Notebook: nanobody substitutions against an Oceanospirillaceae HIT domain-containing protein

The target was a HIT domain-containing protein from an Oceanospirillaceae bacterium: MLAQPTDFHLDPRLEADCEFVVDLPISRLLLMNNASVPWFILVPRVDEATEMTHLAMPIQHQLLAEVNQVSQLLEQLYQPQNLNIGALGNVVSQLHIHVIGRFHSDPAWPSPVWGNLPNKPYIASELPKMLDKIRQRLG
The binder was a nanobody, and work began from this sequence: QVQLVESGGGLVQAGGSLRLSCAASGFTFSISFMAWYRQAPGKEREWVAAIIVEDGSTKYADSVKGRFTISRDNAKNTVYLQMNSLKPEDTAVYYCYVISYRSYWGQGTQVTVSA

Here is the predicted structure of the unmutated complex.
Amino acid sequence: MLAQPTDFHLDPRLEADCEFVVDLPISRLLLMNNASVPWFILVPRVDEATEMTHLAMPIQHQLLAEVNQVSQLLEQLYQPQNLNIGALGNVVSQLHIHVIGRFHSDPAWPSPVWGNLPNKPYIASELPKMLDKIRQRLG
Amino acid sequence: QVQLVESGGGLVQAGGSLRLSCAASGFTFSISFMAWYRQAPGKEREWVAAIIVEDGSTKYADSVKGRFTISRDNAKNTVYLQMNSLKPEDTAVYYCYVISYRSYWGQGTQVTVSA
């Protein structure tokens, strides 16, 4: 190691659109600030990673374990009809994995959430308590 | 600042053993992902072994399974690679790697296995 490393650089769009939840062993866990559906994002803290195949195998395995951990949390807290899990790098190229709880009643059903949800941020005064609850369930 | 200091490399005869150490500082050791990689001359760097420090779970590359063991000592903030039944093809520079709040590489330690 030569110089003191810089902070992990989260894409500005993820920073702007999401709330920080917690750092898992390899992923930064975010909550998309849209209360229409429970929408988590995992961002591996690996420099310059844009695709799963750029990660060494043990990192890929750990990322999947963290995706499963978040999926189980989402199921326990929100009891969705099903999950949508995916990576879409067309706008934000930094590798990030979405884990989204879906309901027959949600505003986008049966379409993907992108472009199909109202702008519905969480109530700011309620957000810290909700984030603390999520963190405790993960810890 | 994050520091990863590898040690334990050297020259060893085929069939012998070495133990590499990676002493870590400047991050929360207990919640990190740590790994060993190696790079032989003219080849790409490849992962060898990995450990989730919190729970001690491990993974190994197929080429080293049954011969190499990764472990940690939380009191010393240190990860080890025990290398047994060494072969000439294990000759490489071995690098410590961590993912904590971001990823970091050590400077490496040379392992040379003679026939």
């Amino acid at each position: 190691m030569l110089a003191q490393p810089t902070d992990f650089h989260l894409d500005p769009r993820l920073e702007a659109d999401c709330e920080f939840v917690v750092d898992l062993p390899i992923s930064r866990l975010l909550l998309m600030n849209n209360a229409s559906v429970p929408w988590f994002i995992l961002v591996p803290r690996v420099d310059e990673a844009t695709e799963m195949t750029h990660l060494a195998m043990p990192i890929q395995h750990q990322l999947l374990a963290e995706v499963n951990q978040v999926s189980q949390l989402l199921e326990q807290l929100y009891q969705p009809q099903n999950l949508n899990i995916g990576a879409l790098g067309n706008v934000v190229s930094q590798l990030h994995i979405h884990v989204i709880g879906r309901f027959h009643s949600d505003p986008a059903w049966p379409s993907p959430v992108w472009g199909n949800l109202p702008n519905k941020p969480y109530i700011a005064s309620e957000l810290p308590k909700m984030l603390d609850k999520i963190r405790q369930r993960l810890g | 600042q994050v520091q990863l200091v590898e040690s334990g490399g050297g020259l060893v005869q085929a069939g012998g053993s070495l133990r590499l150490s990676c002493a870590a500082s400047g991050f929360t050791f207990s919640i990190s992902f740590m790994a060993w990689y190696r790079q032989a001359p003219g080849k790409e760097r490849e992962w060898v072994a990995a450990i989730i420090v919190e729970d001690g779970s491990t993974k190994y590359a197929d080429s080293v399974k049954g011969r190499f063991t990764i472990s940690r000592d939380n009191a010393k903030n240190t990860v080890y690679l025990q290398m047994n039944s060494l072969k000439p093809e294990d000759t490489a520079v071995y690098y410590c790697y961590v993912i904590s709040y971001r990823s970091y590489w050590g400077q490496g330690t040379q392992v040379t296995v003679s026939a």

Numbering runs sequentially along each chain. The modelled site combined a helical patch (Met57, Pro58, Ile59, His61, Gln62), a strand residue (Arg28) and loops carrying Asp7, Phe8, Pro25, Ile26, Arg45, Val46, Asp47 and Ala56. In the starting design, binder Phe33, Ala50, Ile52, Tyr97 and Ile99 lay against the mostly apolar part. Binder Ser100 made a backbone hydrogen bond to target Arg45, and binder Arg102 formed a salt bridge with target Asp47. Structures and binding effects alike are computed estimates, and only experiments could confirm them. Each mutant was compared with the running best, which was at first the starting design.

1. Mutant 1 carried Phe33→Lys and Ala50→Gln, and is predicted to bind more weakly than the running best. Phe33 (CDR1) had packed on target Ile26, Pro58 and Ile59, and Ala50 (CDR2) on Pro58. Neither replacement was placed reliably in the model. A likely reason is that a charged and a polar side chain suit this apolar patch poorly. The starting design stayed.

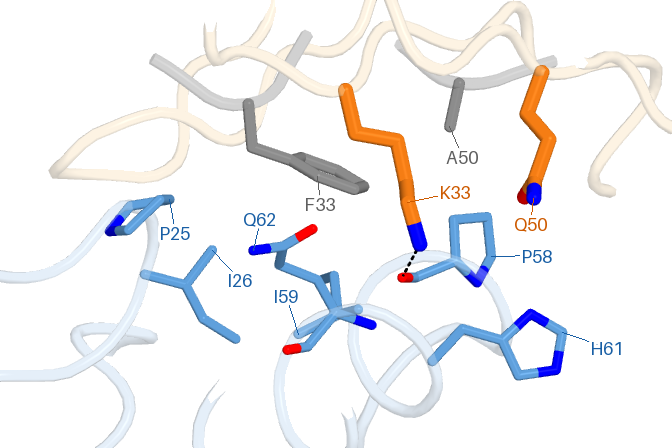
Phe33→Lys and Ala50→Gln near target Pro25, Ile26, Pro58, Ile59, His61 and Gln62, with the old side chains gray, the new ones orange and the target's residues blue. In every panel, a dashed line is a polar contact in that particular model; a bond that most other predictions lack is treated as absent in the text.

2. The substitutions Phe33→Tyr and Tyr101→Arg came together, and the pair scores below the running best. Phe33 had its apolar contacts, while Tyr101 (CDR3) only grazed target residues including Asp7 and Arg45. The new contacts could not be modelled with confidence. The added hydroxyl of Tyr33 may be unwelcome beside Ile26 and Ile59, though the pair leaves the blame unassigned. The starting design stayed.

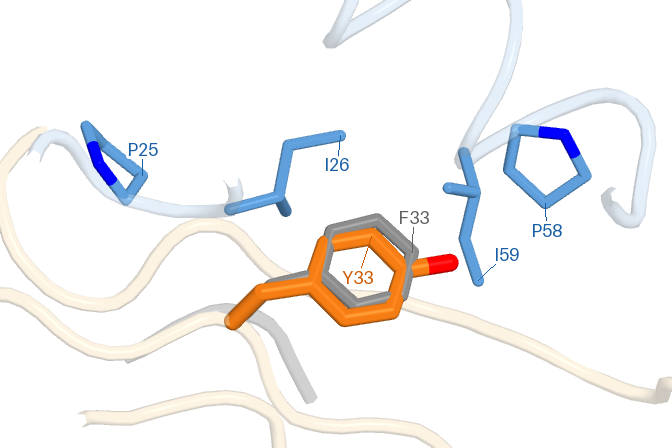
Phe33→Tyr near target Pro25, Ile26, Pro58 and Ile59.

3. Ile52→Leu, in CDR2, was made alone and is predicted to boost binding strongly. Leu52 kept the same neighbors as Ile52, target Pro25 and Gln62. Elsewhere, Tyr101 gained a backbone hydrogen bond to Arg45, and Arg102 gained packing on Thr6. Leucine's different branching may let the loops settle better, but the local contacts alone do not explain so large a gain. This mutant became the running best.

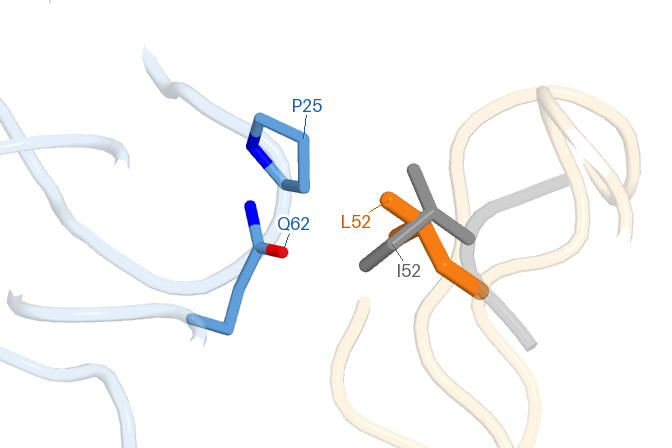
Ile52→Leu near target Pro25 and Gln62.

4. Ile99→Phe and Tyr101→Val, both in CDR3, are together predicted to be severely damaging. Ile99 had packed on target Ile26, Arg45, Val46 and Ile59, and Tyr101 had made its backbone hydrogen bond to Arg45. Neither new residue had a dependable position. The larger, aromatic Phe99 may not fit where isoleucine sat among four neighbors. The Leu52 design stayed the running best.

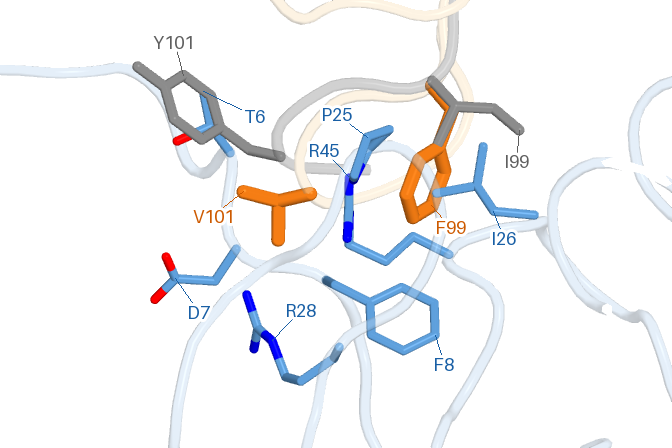
Ile99→Phe and Tyr101→Val laid onto the earlier design's pose, near target residues including Asp7, Phe8, Ile26 and Arg45.

5. With Ala50→Gly and Ile99→Met, affinity is expected to be greatly reduced. Ala50 had touched target Pro58, and Ile99 had held its four-residue contact. The model gave no trustworthy placement for either replacement. Methionine is unbranched and more flexible than isoleucine, which may cost fit, although the loss of alanine's small side chain could also contribute. The running best was unchanged.

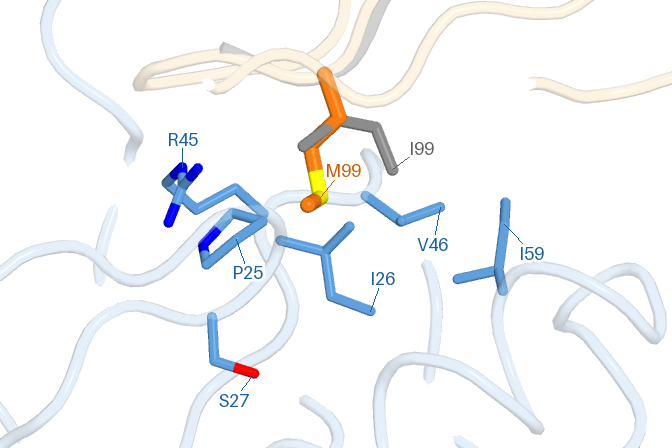
Ile99→Met laid onto the earlier design's pose, near target Pro25, Ile26, Ser27, Arg45, Val46 and Ile59.

6. Leu52→Met, Tyr97→Arg and Ser100→Leu were combined, and the triple mutant scores far below the running best. Leu52 had packed on target Pro25 and Gln62, Tyr97 (CDR3) on Ile59, and Ser100 had made a backbone hydrogen bond to Arg45. None of the three new contacts was resolved. Arginine's charge probably suits apolar Ile59 badly, but the three effects cannot be separated. The running best was kept.

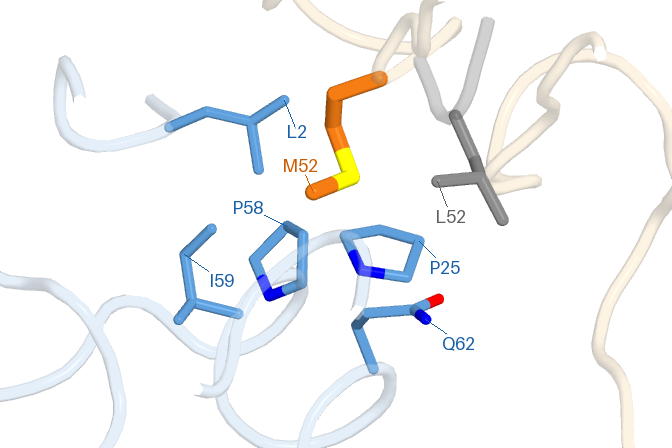
Leu52→Met near target Leu2, Pro25, Pro58, Ile59 and Gln62.

7. Phe33→Ile and Leu52→Ile are jointly predicted to weaken binding by a wide margin. Phe33 had covered target Ile26, Pro58 and Ile59, and Leu52 had met Pro25 and Gln62; the replacements' contacts remained uncertain. Ile52 restored the starting residue, already predicted to be much the poorer choice, so it may account for much of the loss. The share due to Ile33 is unknown. The running best stood.

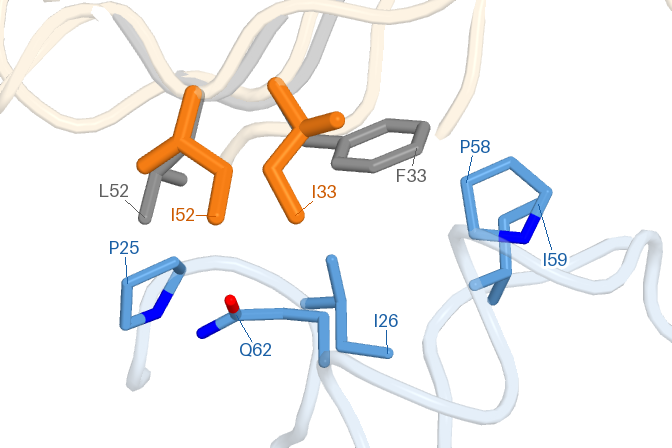
Phe33→Ile and Leu52→Ile laid onto the earlier design's pose, near target Pro25, Ile26, Pro58, Ile59 and Gln62.

8. Ile99→Val and Tyr104→Phe, both in CDR3, are predicted to diminish binding. Val99 kept target Ile26 and Arg45 but lost Val46 and Ile59, as might be expected of a smaller side chain. Phe104 only brushed Thr6, where Tyr104 had packed. Binder Trp47 also lost Ala56, and Tyr101 its backbone hydrogen bond to Arg45. The running best did not change.

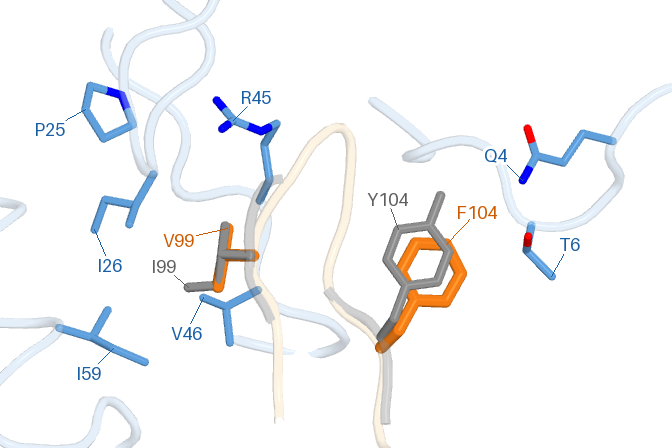
Ile99→Val and Tyr104→Phe near target residues including Thr6, Ile26, Arg45, Val46 and Ile59.

9. The CDR3 pair Ser103→Asn and Tyr104→Asp is predicted to be highly damaging. Ser103 had shared a backbone-to-backbone hydrogen bond with target Arg45, and had bonded both to the backbone of Asp47 and to Asp47 itself. Tyr104 had packed on Thr6. No replacement contact was clear. Asparagine's greater size may disturb the close arrangement serine allowed, though Asp104 was changed alongside it. The running best remained.

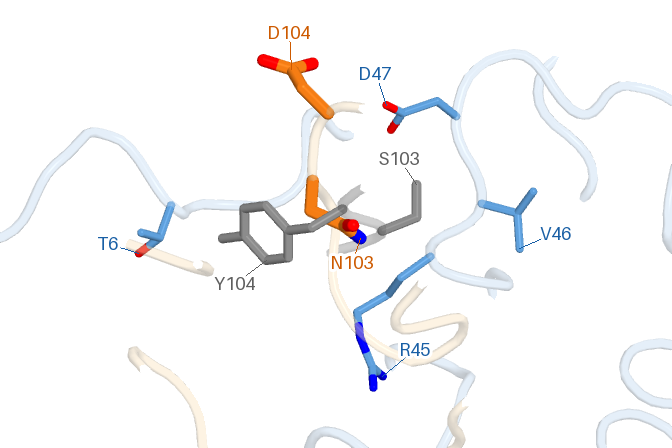
Ser103→Asn and Tyr104→Asp laid onto the earlier design's pose, near target Thr6, Arg45, Val46 and Asp47.

10. Leu52→Ile with Tyr101→Ser is predicted to bind much more weakly. Ile52 kept target Gln62 but lost Pro25. Ser101 hovered near Phe8 and Arg45 without the former backbone hydrogen bond, and Arg102 lost Thr6 as the whole pose shifted. The return of Ile52 is a plausible contributor, while the effect of Ser101 is unresolved. The running best was retained.

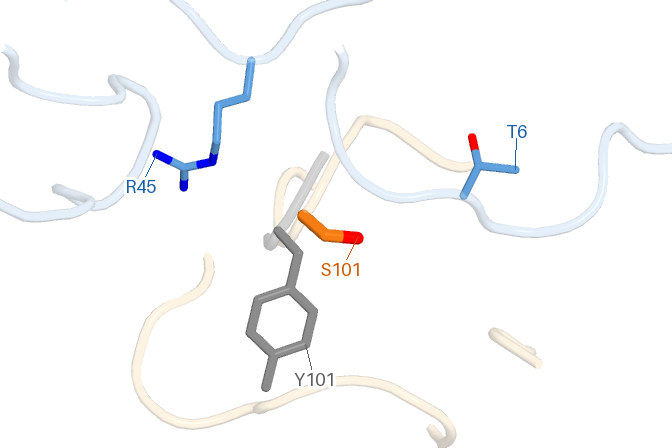
Tyr101→Ser near target Thr6 and Arg45.

11. Leu52→Lys and Arg102→Phe are together expected to reduce affinity severely. Leu52 had packed on target Pro25 and Gln62. Arg102 (CDR3) had packed on Thr6 and Phe8 and held a salt bridge with Asp47. The model settled on no clear position for either new residue. Phenylalanine is uncharged and cannot replace that salt bridge, a probable part of the loss. The running best stayed in place.

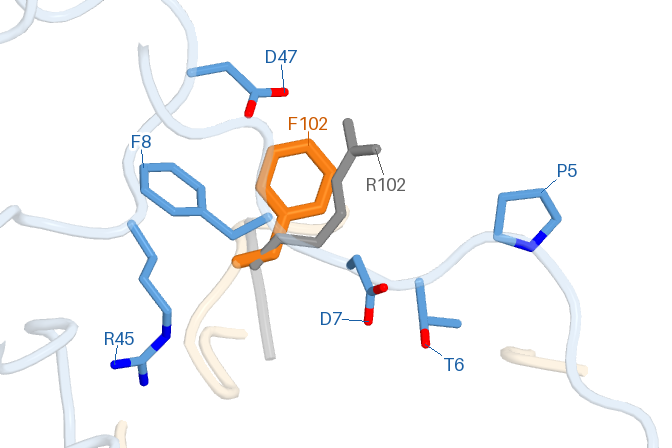
Arg102→Phe laid onto the earlier design's pose, near target Pro5, Thr6, Asp7, Phe8, Arg45 and Asp47.

12. Ala50→Phe and Tyr101→Met were tried together, and the mutant scores below the running best. Phe50 still packed on target Pro58, but binder Lys59 lost its own contact there, perhaps crowded out by the larger ring. Met101 lay only loosely near Phe8 and Arg45, and the backbone hydrogen bond to Arg45 was gone. The running best was not replaced.

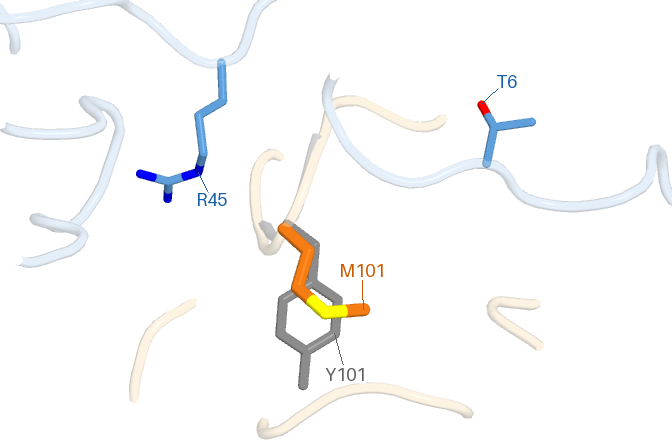
Tyr101→Met near target Thr6 and Arg45.

13. Leu52→Asn plus Ser103→Gly is predicted to be strongly damaging. Leu52 had contacted target Pro25 and Gln62, and Ser103 had bonded to Arg45 and Asp47. Neither substitute could be positioned with assurance. Glycine has no side chain with which to bond to Asp47, which probably matters, but polar Asn52 may also have hurt. The running best held.

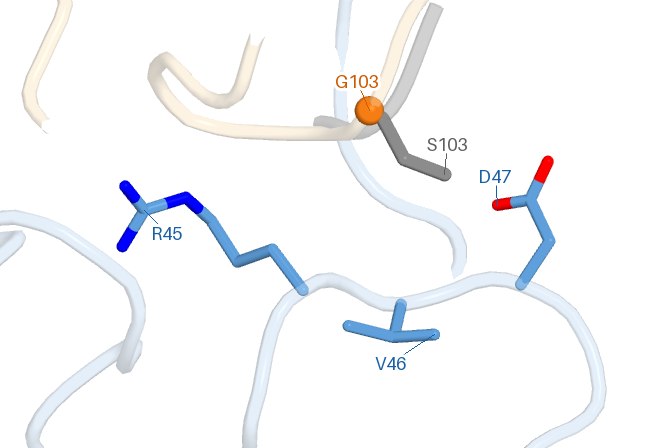
Ser103→Gly laid onto the earlier design's pose, near target Arg45, Val46 and Asp47.

14. Ser32→Ala, in CDR1, and Tyr101→Arg are together predicted to enhance affinity. Residue 32 had no steady target contact before or after. Arg101 kept the backbone hydrogen bond to target Arg45 and added a salt bridge with Asp7, a natural match of opposite charges. Tyr104 also came to pack on Gln4. The contacts point toward Arg101, but the pair was not split. It became the running best.

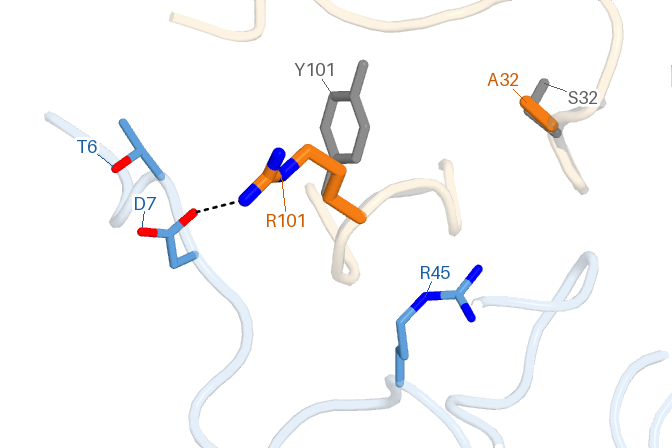
Ser32→Ala and Tyr101→Arg near target Thr6, Asp7 and Arg45.

15. Phe33→Tyr, Ile99→Leu and Tyr104→Asp together are predicted to weaken binding greatly. Phe33 and Ile99 had filled the apolar patch, while Tyr104 had packed on target Gln4 and used its side chain to bond to the backbone of Thr6. All three replacements were left without a reliable pose. Leucine matches isoleucine in size but branches differently, which may spoil the fit; the three effects remain tangled. The Ala32, Arg101 design stayed the running best.

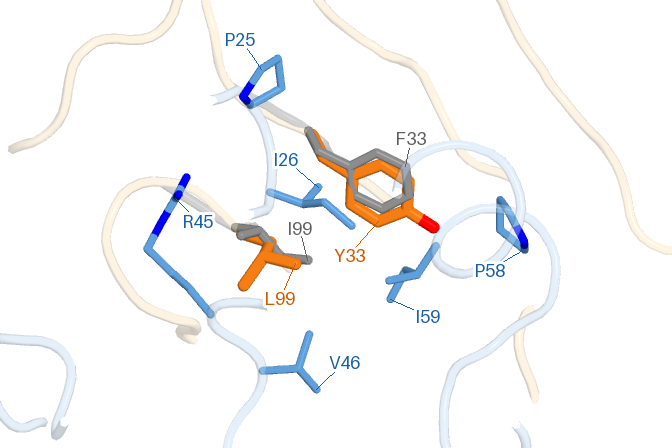
Phe33→Tyr and Ile99→Leu laid onto the earlier design's pose, near target Pro25, Ile26, Arg45, Val46, Pro58 and Ile59.

16. Phe29→Asp, Glu54→Ala and Ser100→Gly, in CDR1, CDR2 and CDR3, are jointly predicted to be advantageous. Residue 29 had no steady target contact in either form, and Glu54 had merely grazed Pro25. Gly100 kept the backbone hydrogen bond to Arg45, which needs no side chain. Ala32 gained Pro25, whereas Leu52 lost Pro25, Lys59 lost His61 and Ile99 lost Val46. These contacts do not explain the gain. The triple mutant became the running best.

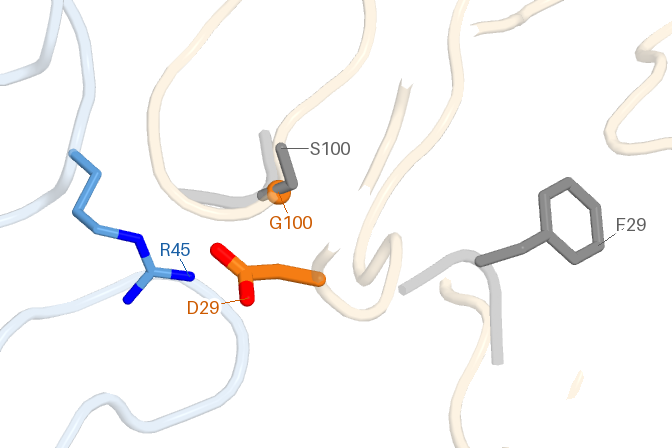
Phe29→Asp and Ser100→Gly near target Arg45.

17. Tyr97→Phe and Tyr104→Asp, both in CDR3, form a pair predicted to bind more tightly than the running best. Tyr97 had made only light contact with target Val46 and Ile59; Phe97 packed steadily on Ile59, as its less polar ring might favor. Asp104 gave up a faint touch on Gln4 and Pro5. Ile99 regained Val46, and Arg101 packed on Asp7. The pair was carried forward as the running best.

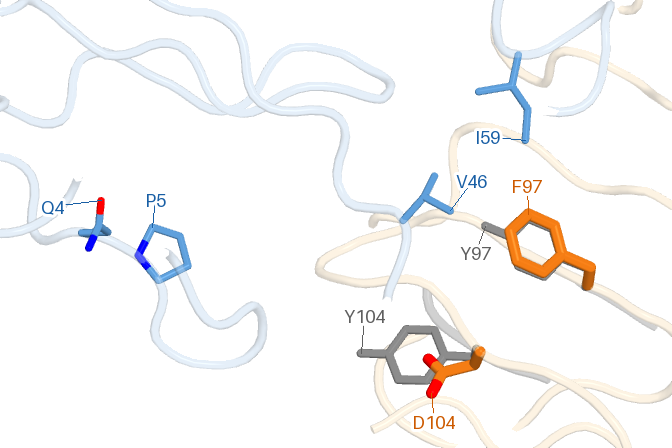
Tyr97→Phe and Tyr104→Asp near target Gln4, Pro5, Val46 and Ile59.

18. Ala32→Ile and Arg101→Ile are together predicted to diminish binding severely. Ala32 had packed on target Pro25 and Arg101 on Asp7, and neither isoleucine was modelled in a convincing position. Ile101 has no charge to offer Asp7, a likely cost, though the bulk added at position 32 may matter too. The running best was left as it was.

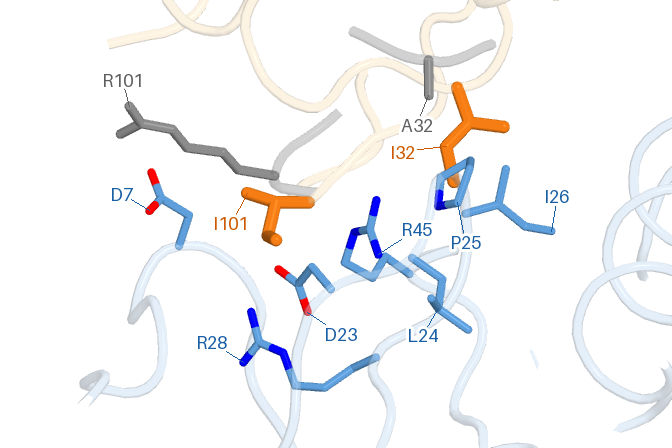
Ala32→Ile and Arg101→Ile laid onto the earlier design's pose, near target residues including Asp7, Pro25, Ile26 and Arg45.

The overall best was therefore mutant 17, predicted to bind far more tightly than the starting design: QVQLVESGGGLVQAGGSLRLSCAASGFTDSIAFMAWYRQAPGKEREWVAAILVADGSTKYADSVKGRFTISRDNAKNTVYLQMNSLKPEDTAVYYCFVIGRRSDWGQGTQVTVSA

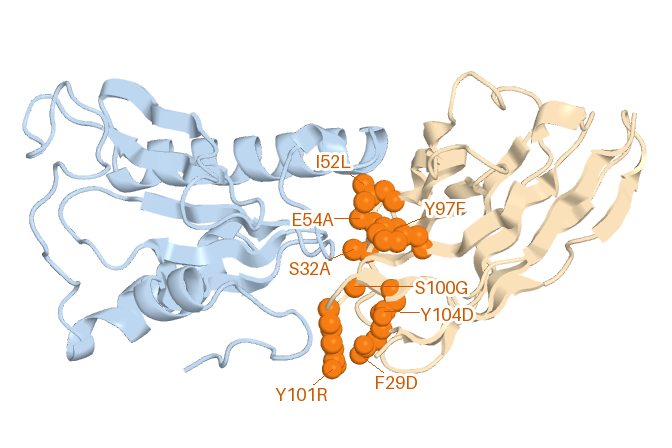
The whole final complex, with the target pale blue, the binder pale orange and the side chains that differ from the start shown as orange spheres.

What this target wants, according to the predictions, is an apolar binder surface beside a charged one. Phe33, Ala50, Phe97 and Ile99 serve the patch around target Ile26, Val46, Pro58 and Ile59. Every change tried at 33, 50 or 99 accompanied a loss, always with other substitutions present, so keeping those residues is favored but not proven singly. Position 97 favors an aromatic ring; Phe97 arrived in a gain and Arg97 in a loss. Leucine at 52 has the clearest support, since its advantage over isoleucine was seen in isolation; Met, Lys and Asn there appeared only in losing combinations.

Around the target's loops, the predictions favor keeping Arg102 for Asp47 and Ser103 for Arg45 and Asp47. Arg101, facing Asp7, is also favored, although it appeared once in a losing pair with Tyr33. Glycine at 100 is compatible with the backbone hydrogen bond to Arg45. Position 104 depends on its companions: Asp104 appeared in both losing and winning sets. The changes at 29, 32 and 54 came within winning groups, so their separate value is unknown. The things to avoid are charge or added polarity in the apolar patch, altered shape at 99, and loss of the charged or hydrogen-bonding side chains that face Asp47.